The target is a Sphingomonas protein containing a lysozyme inhibitor LprI-like N-terminal domain. Its site is a helical surface where charged side chains lie among tyrosines and aliphatic residues.

Target sequence: MSIIIATLLLAAGNPCAGSTTPEVEQCLAEDLARADTELNRYYAAAVTRLTKEQGTTALAKLRASERAWIAYRDAECDAVYEWWGQGTVRGAMALGCRTRITKARTMVIWQNLLTYADSTPPLLPKPRSED

The binder starts as this nanobody: EVQLVESGGGLVQPGGSLRLSCAASGFPFHLRSMSWVRQAPGKGLEWVADIYLNGSHTYYVDSVKGRFTISRDNAKKSLYLQMNSLRAEDTAVYYCARLRTWIRDLGDFDHRGQGTLVTVSS

Structure prediction before any mutation:
């Protein structure tokens, strides 16, 4: 089981390949924690910008968009969890799913709300993405 | 079916301590962030503390910082609240709740238990 998880993670380029399922899942949970923290930072910056530069309608739409995205991430990664059946592999796959989708969301927020149409530097750096 | 069952409430004197427990079942507990919320008599629901899915991050309402500690044991599918230096204003029904999101601005719950009563009185 640990060998299967490590092989799948290495094929996906994930550095959390480890010897046991608990080691792999702890590493993946820490990766998700970093992705959640980064999203919170970029989302907070977007809220600040909209509060300063736009009316309350734009802020309400951002909040609604983020709630819809949360529901999407939950549904998608629950489906991944169930796809992998019983056993500890499904936990690792669900954590990886959540992390990937969360990093993608941070990029979308940056692109839409934290950049400028001209050469003005973005409000925050372009988020790193896994290639 | 998702179930959250709280226990450990009771009557305690001011300055005393209690430890609340929450037994979770019906979902992958270690993949969900969790919260304690409370409702004082005649008042609305008040957020108390949050804990990240692996226990790595915690947040508290200012009125309980330094007195309450949220923790979890993912192997036992259990959530805890250690309450020290209790005050009369801590009297409430305490609920274990499963967070929908870790984003503080958007935090809400998709499931909540039946609650356990904590009474702080002489």
């Amino acid at each position: 089981m640990s060998i299967i998880i490590a092989t799948l993670l290495l094929a996906a380029g994930n550095p959390c390949a480890g010897s046991t399922t608990p080691e792999v899942e702890q590493c993946l949970a820490e990766d998700l924690a970093r992705a959640d923290t980064e999203l919170n930072r970029y989302y907070a910056a977007a809220v600040t910008r909209l509060t300063k530069e736009q009316g309350t309608t734009a802020l309400a739409k951002l909040r609604a968009s983020e709630r819809a995205w949360i529901a999407y991430r939950d549904a998608e990664c629950d489906a991944v969890y169930e796809w992998w059946g019983q056993g500890t592999v499904r936990g690792a796959m669900a954590l990886g799913c959540r992390t990937r989708i969360t990093k993608a969301r941070t990029m979308v927020i940056w692109q839409n709300l934290l950049t400028y149409a001209d050469s003005t530097p973005p409000l925050l750096p372009k988020p790193r993405s896994e290639d | 079916e998702v179930q959250l069952v709280e226990s450990g409430g009771g009557l305690v004197q001011p300055g005393g301590s209690l430890r609340l427990s929450c037994a979770a079942s019906g979902f992958p507990f270690h993949l969900r962030s969790m919260s304690w919320v409370r409702q004082a008599p005649g008042k609305g629901l008040e957020w108390v503390a949050d804990i990240y899915l692996n226990g790595s991050h915690t947040y508290y309402v200012d009125s309980v910082k330094g007195r309450f500690t949220i923790s979890r044991d993912n192997a036992k599918k259990s959530l805890y609240l250690q309450m020290n230096s209790l005050r009369a204003e801590d009297t409430a029904v305490y609920y274990c709740a499963r967070l929908r999101t870790w984003i503080r601005d958007l935090g809400d719950f998709d499931h909540r238990g039946q609650g356990t009563l904590v009474t702080v009185s002489s």

All structures and binding effects here come from computation, not measurement. Numbering runs sequentially along each chain rather than by an antibody scheme. Each candidate is built on, and compared with, the best design so far, called the template.

## Candidate 1

Histidine 57 goes to arginine in CDR2, and isoleucine 103 to methionine in CDR3. His57 grazes target Ala33 and Thr37, while Ile103 lies against target Leu39, Tyr43 and Glu66. In the prediction, this variant may well bind more tightly than the starting nanobody, and it becomes the template. Arg57 forms a salt bridge with target Glu30, and Met103 keeps the same neighbours. The charge pair is a plausible reason, though either substitution could contribute.

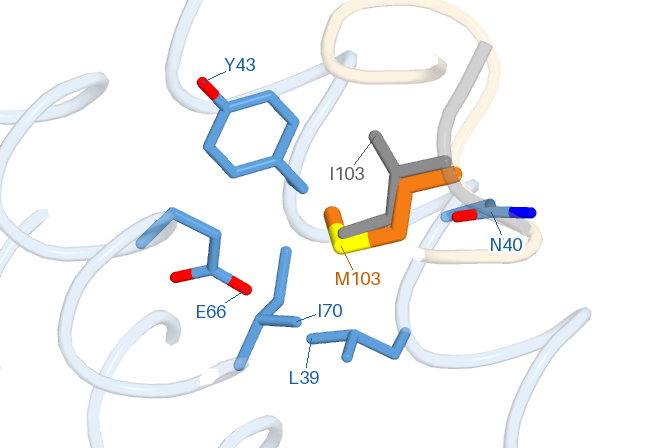
Isoleucine 103 to methionine, with the old side chain gray, the new one orange, and target residues including Leu39, Tyr43 and Glu66 blue. Each close-up shows one of several predicted models, with close polar atoms joined by dashes; the text counts only contacts that most of the models share.

## Candidate 2

Tyrosine 52 goes to isoleucine, and aspartate 105 to tyrosine. Tyr52, in CDR2, rests on target Leu32, Ala33 and Asp36, hydrogen bonding to Asp36 and the Ala33 backbone. Asp105, in CDR3, hydrogen bonds to target Tyr43 and pairs with target Arg63. For this pair, predicted binding is far lower. No reliable pose emerges, perhaps because both polar anchors are disrupted.

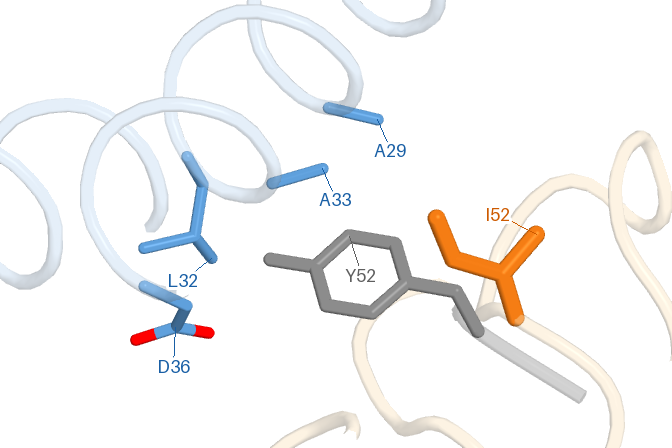
Tyrosine 52 to isoleucine beside target Leu32, Ala33 and Asp36.

## Candidate 3

The same residues, facing target Asp36 and Arg63, change differently: tyrosine 52 to threonine and aspartate 105 to serine. The predicted outcome is a large loss of affinity. The binder cannot be placed with confidence; small hydroxyl side chains presumably replace neither the ring's reach nor the charge.

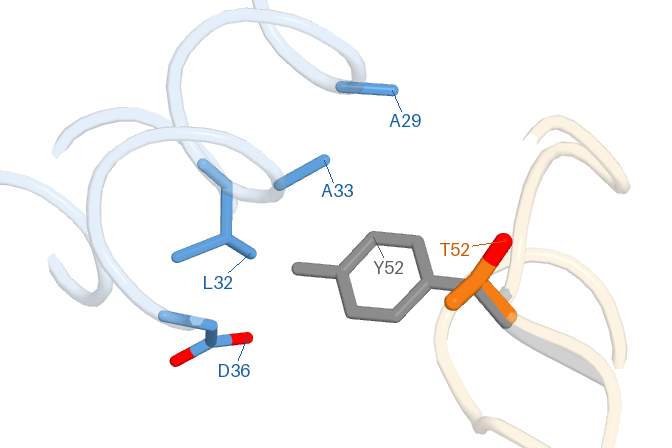
Tyrosine 52 to threonine, overlaid on the earlier pose, near target Ala33 and Asp36.

## Candidate 4

Asparagine 54, against target Ala29, goes to glutamine, and methionine 103, against target Leu39, Tyr43 and Glu66, to tyrosine. As modelled, this looks like a worse binder than the template. Gln54 still meets Ala29. Tyr103 reaches target Asn40 and Ile70 and hydrogen bonds to Glu66, but binder Tyr52 loses its packing against target Asp36. The bulkier ring may disturb the surrounding fit.

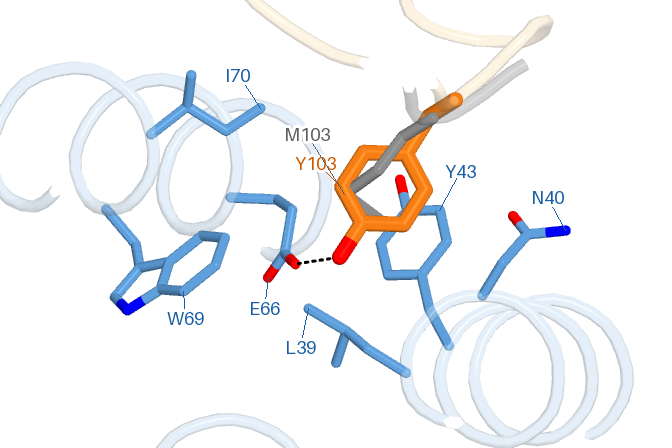
Methionine 103 to tyrosine among target Tyr43, Glu66 and Ile70.

## Candidate 5

Aspartate 105 and leucine 106 both go to glutamine. Asp105 engages target Tyr43 and Arg63; Leu106 lies along target Arg63, Glu66 and Arg67. By the calculation, this variant may well bind far less tightly than the template. Without a dependable pose, losing the salt bridge is only a possible explanation.

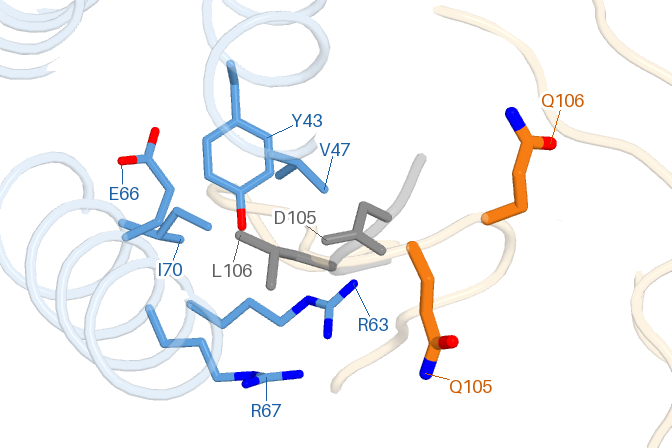
Aspartate 105 and leucine 106 to glutamine, overlaid on the earlier pose, near target Tyr43, Arg63 and Arg67.

## Candidate 6

Leucine 53, which brushes target Ala29, Leu32 and Leu95, goes to proline, and leucine 106, against target Arg63, Glu66 and Arg67, to asparagine. For these substitutions, computed binding is much lower. The placement is uncertain; proline might distort CDR2 while asparagine gives up nonpolar packing.

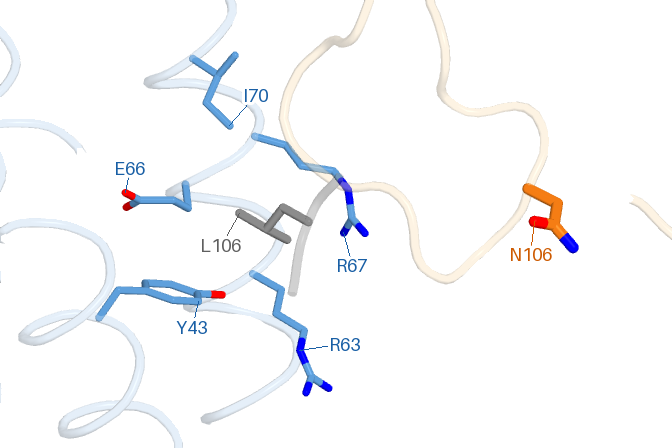
Leucine 106 to asparagine, overlaid on the earlier pose, near target Arg63, Glu66 and Arg67.

## Candidate 7

Proline 28, in CDR1 against target Tyr81, goes to tryptophan, and tyrosine 52, bonded to target Asp36, to arginine. The prediction is a steep loss of affinity. No convincing complex results, and either large replacement could be hard to accommodate.

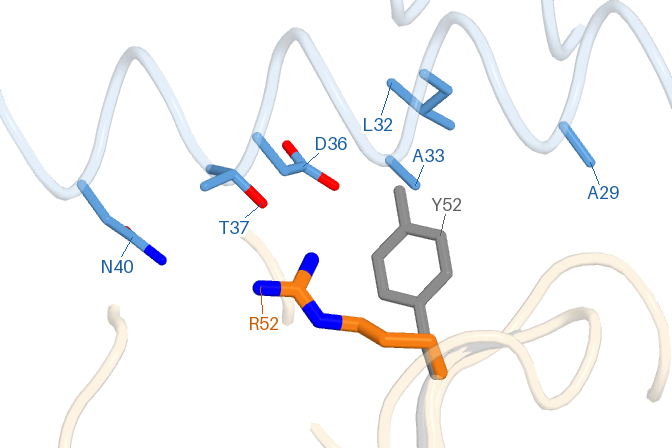
Tyrosine 52 to arginine, overlaid on the earlier pose, near target Ala33, Asp36 and Asn40.

## Candidate 8

Tyrosine 52 to arginine now comes with arginine 57 to methionine. The old residues bond to target Asp36 and Glu30, respectively. In the model this looks like a far worse binder than the template. The pose is unresolved, but methionine cannot keep the salt bridge, and a positive charge at 52 apparently does not compensate.

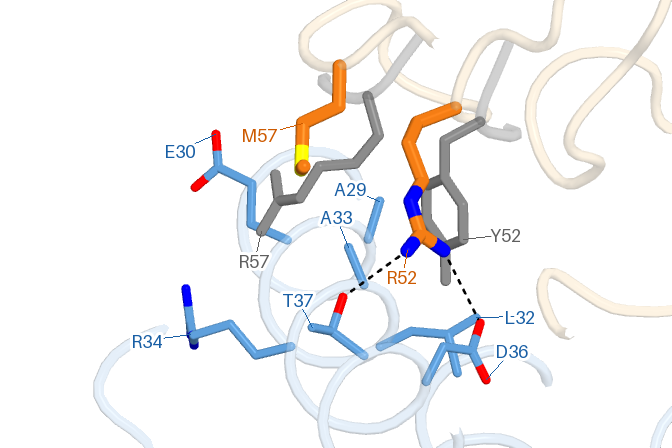
Tyrosine 52 to arginine and arginine 57 to methionine near target Glu30, Ala33 and Asp36.

## Candidate 9

Tyrosine 52, on target Leu32, Ala33 and Asp36, goes to valine, and threonine 101, on target Ile70, to tryptophan. This variant is predicted to bind less tightly than the template. Val52 makes no lasting contact, while Trp101 settles against target Asp36 and hydrogen bonds to target Asn40. Binder Met103 and Leu106 lose some packing, so the indole probably repays only part of the cost.

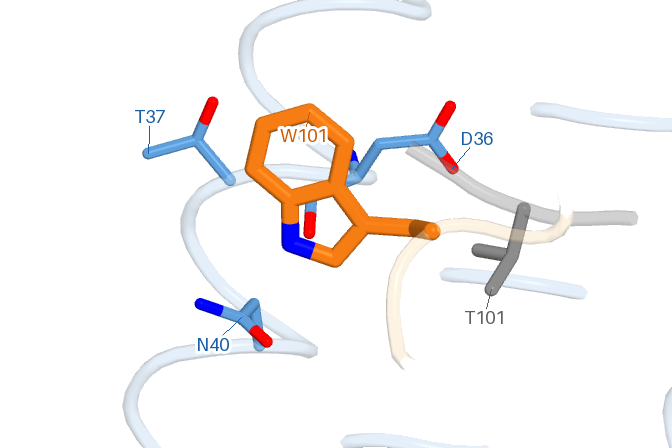
Threonine 101 to tryptophan near target Asp36, Thr37 and Asn40, with the old binder overlaid on the new pose.

## Candidate 10

Proline 28, on target Tyr81, goes to isoleucine, and tryptophan 102, skimming target Asp36 and Asn40, to serine. For this pair, expected binding is lower. Ile28 keeps Tyr81 and adds target Asp78, and Ser102 remains marginal, so the contacts do not explain the decline.

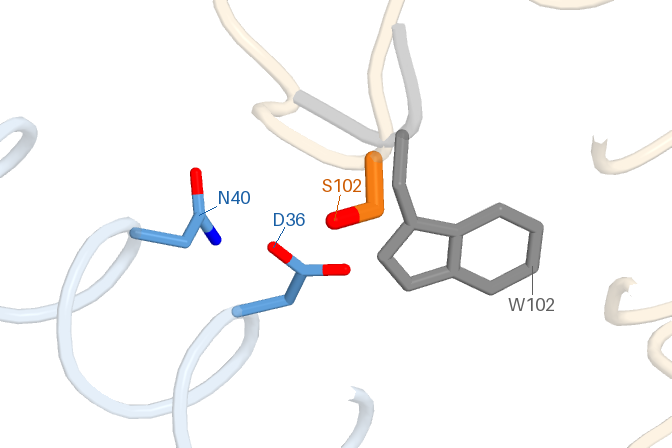
Tryptophan 102 to serine near target Asp36 and Asn40.

## Candidate 11

Tyrosine 52, bonded to target Ala33 and Asp36, goes to leucine, and arginine 57, paired with target Glu30, to lysine. The computed outcome is a large loss of affinity, with no trustworthy pose. Lysine preserves the charge, which makes the missing phenol the likelier cause.

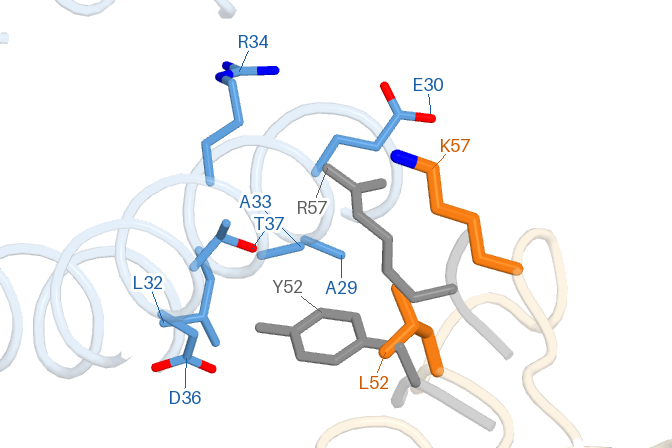
Tyrosine 52 to leucine and arginine 57 to lysine near target Glu30, Ala33 and Asp36.

## Candidate 12

In CDR3, arginine 100 goes to aspartate and aspartate 108 to glutamate. Arg100 hardly reaches target Ile70 and Asp74, and Asp108 has no consistent partner. As predicted, the variant looks like a better binder than the template, and both substitutions are kept. Both new carboxylates pair with target Arg67, and the Asp100 backbone hydrogen bonds to target Arg73. Reversing one charge and extending another probably suits these arginines.

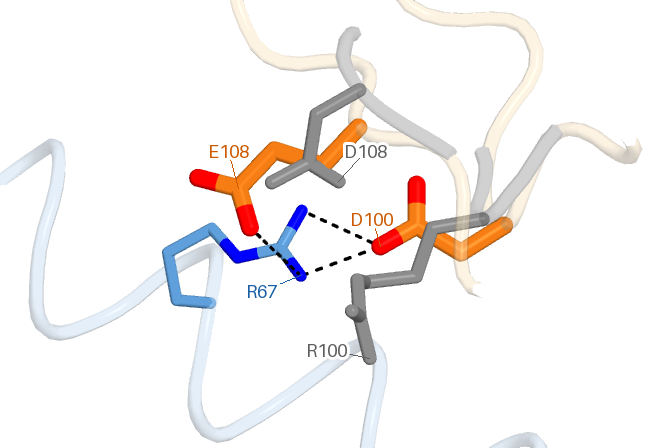
Arginine 100 to aspartate and aspartate 108 to glutamate beside target Arg67.

## Candidate 13

Tryptophan 102, now against target Asp36, goes to valine, and methionine 103, on target Leu39, Tyr43 and Glu66, back to isoleucine. In the model, this variant may well bind less tightly than the template. Val102 meets target Asn40 instead, Ile103 misses Leu39, and binder Tyr52 lets go of target Leu32. The shorter, branched side chains may fill this surface less well.

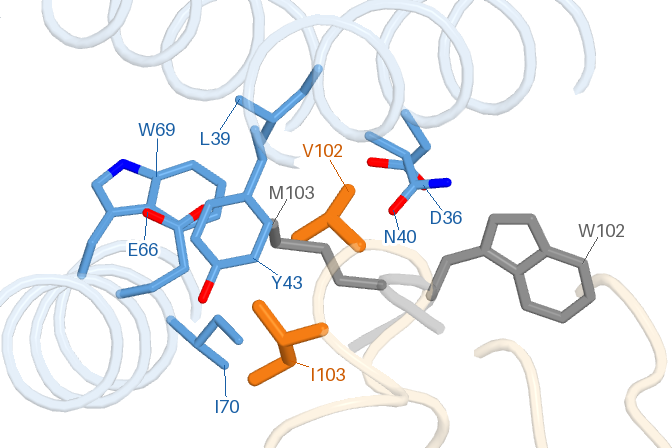
Tryptophan 102 to valine and methionine 103 to isoleucine among target Asp36, Leu39, Asn40 and Tyr43.

## Candidate 14

Threonine 101, on target Ile70, goes to serine, and leucine 106, along target Arg63, Glu66, Arg67 and Ile70, to glutamine. For this pair, predicted binding is higher, and it becomes the template. Ser101 hydrogen bonds to target Asn40, and Gln106 to target Arg63. The pose shifts: binder Tyr52 loses contacts, while binder His30 gains target Tyr81 and binder Arg32 pairs with target Asp74. The benefit may come from this reseating as a whole. Gln106 also appears in candidate 5, so its value seems to depend on its surroundings.

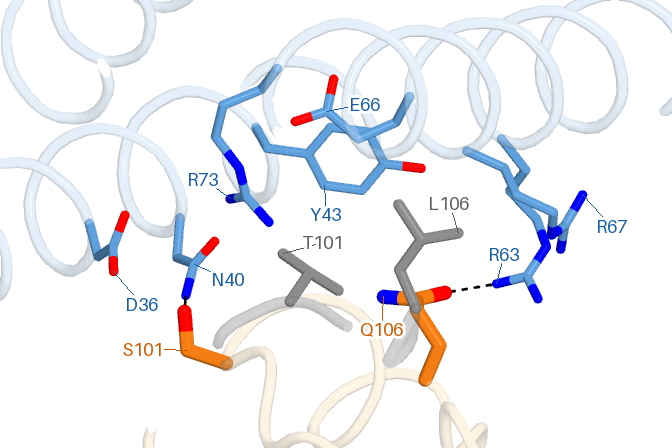
Threonine 101 to serine and leucine 106 to glutamine near target Asn40, Arg63 and Arg67.

## Candidate 15

Serine 101, bonded to target Asn40, returns to threonine, and glycine 107, with no regular target contact, goes to leucine. The predicted result is a large loss of affinity. The pose moves, Thr101 only grazes Asn40, Leu107 finds no partner, and binder Arg98 loses its salt bridge to target Asp74. Added bulk at either position may upset the loop's conformation.

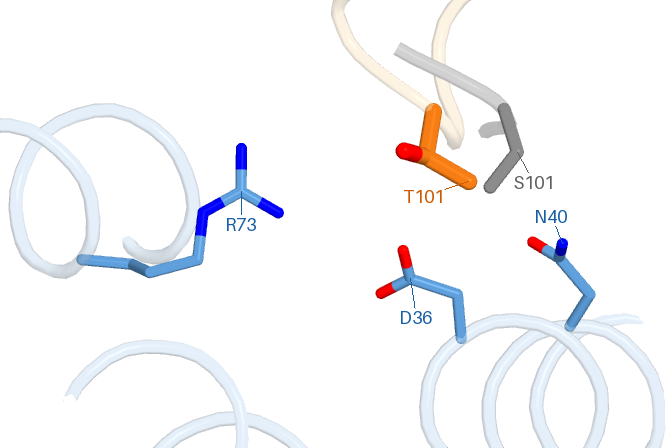
Serine 101 to threonine near target Asp36, Asn40 and Arg73.

## Candidate 16

Proline 28, on target Tyr81, and aspartate 105, now just brushing target Asn40, both go to valine. The modelled variant looks neither better nor worse than the template, which stays. Val28 preserves the Tyr81 packing and Val105 remains peripheral. Asp105 is probably dispensable here because it no longer pairs with target Arg63.

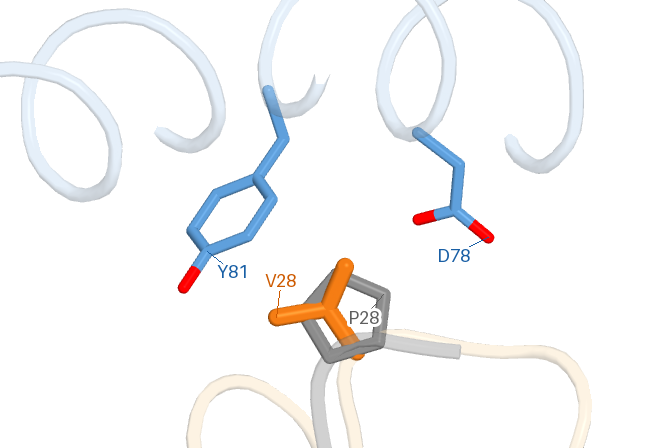
Proline 28 to valine beside target Asp78 and Tyr81.

## Candidate 17

Phenylalanine 27, lightly touching target Asp78, goes to lysine, and serine 101, bonded to target Asn40, to tyrosine. By prediction, this variant may well bind far less tightly than the template. There is no firm pose to inspect; tyrosine may crowd the interface, or lysine may unsettle CDR1.

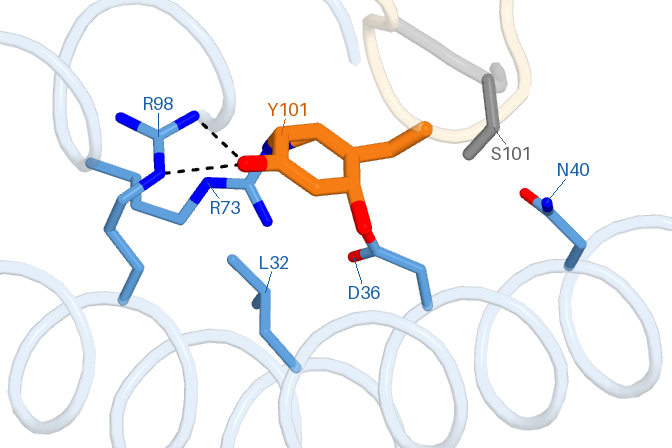
Serine 101 to tyrosine among target Asp36, Asn40 and Arg73.

## Candidate 18

Proline 28, on target Tyr81, goes to asparagine, and aspartate 100, which rests on target Ile70 and pairs with target Arg73, to serine. For these substitutions, computed binding is far lower. Asn28 still meets Tyr81, but Ser100 scarcely engages, the pose shifts, and binder Ser101 loses target Asn40. The missing carboxylate is the likelier cause.

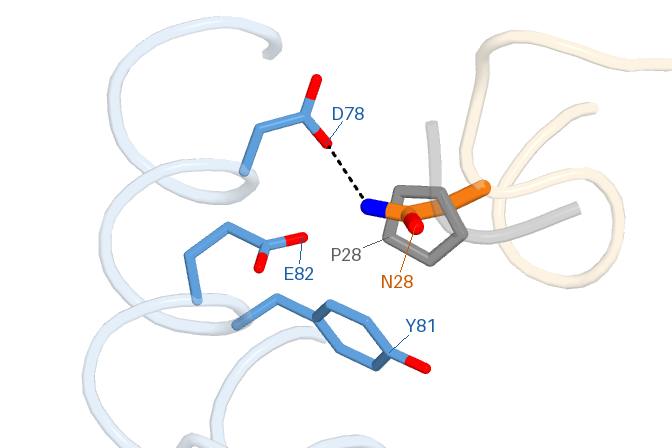
Proline 28 to asparagine near target Asp78, Tyr81 and Glu82.

## The best design

Candidate 14 is the best overall, carrying Arg57, Asp100, Ser101, Met103, Gln106 and Glu108. It is predicted to bind far better than the starting nanobody, with moderate confidence in the modelled interface.

Final sequence: EVQLVESGGGLVQPGGSLRLSCAASGFPFHLRSMSWVRQAPGKGLEWVADIYLNGSRTYYVDSVKGRFTISRDNAKKSLYLQMNSLRAEDTAVYYCARLDSWMRDQGEFDHRGQGTLVTVSS

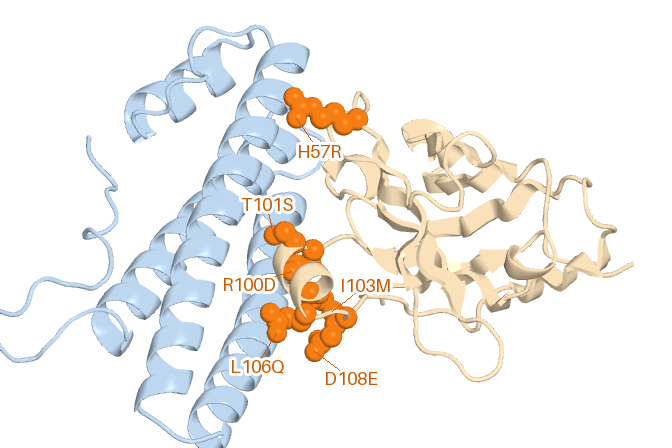
The final complex, with the target pale blue, the binder pale orange, and side chains that differ from the start as orange spheres.

## What this target wants

The predictions favor acidic CDR3 side chains facing the target's arginines: Asp100 at target Arg73, and Glu108 at target Arg63 and Arg67. Binder Arg32 and Arg98 answer target Asp74. The match is imperfect, since binder Arg32 also lies near target Arg73 and Arg98, and binder Asp110 near target Asp74.

They also favor a small hydrogen-bonding residue at 101 for target Asn40 and, in the final pose, glutamine at 106 for target Arg63. Binder Trp102 spreads its ring over target Tyr43, Glu66, Arg67 and Ile70. CDR1 covers target Tyr81 with His30, Leu31 and a compact nonpolar residue at 28, either proline or valine, while binder Leu53 rests on target Ala29.

Predicted binding falls in candidates that add bulk at 101, shrink Trp102, replace Met103 or remove the charge of Asp100. It also falls whenever Tyr52 or Asp105 is replaced in the earlier pose, although neither is a main contact in the final one. Because substitutions always come in pairs, these preferences are inferences, and they need checking again whenever the pose moves.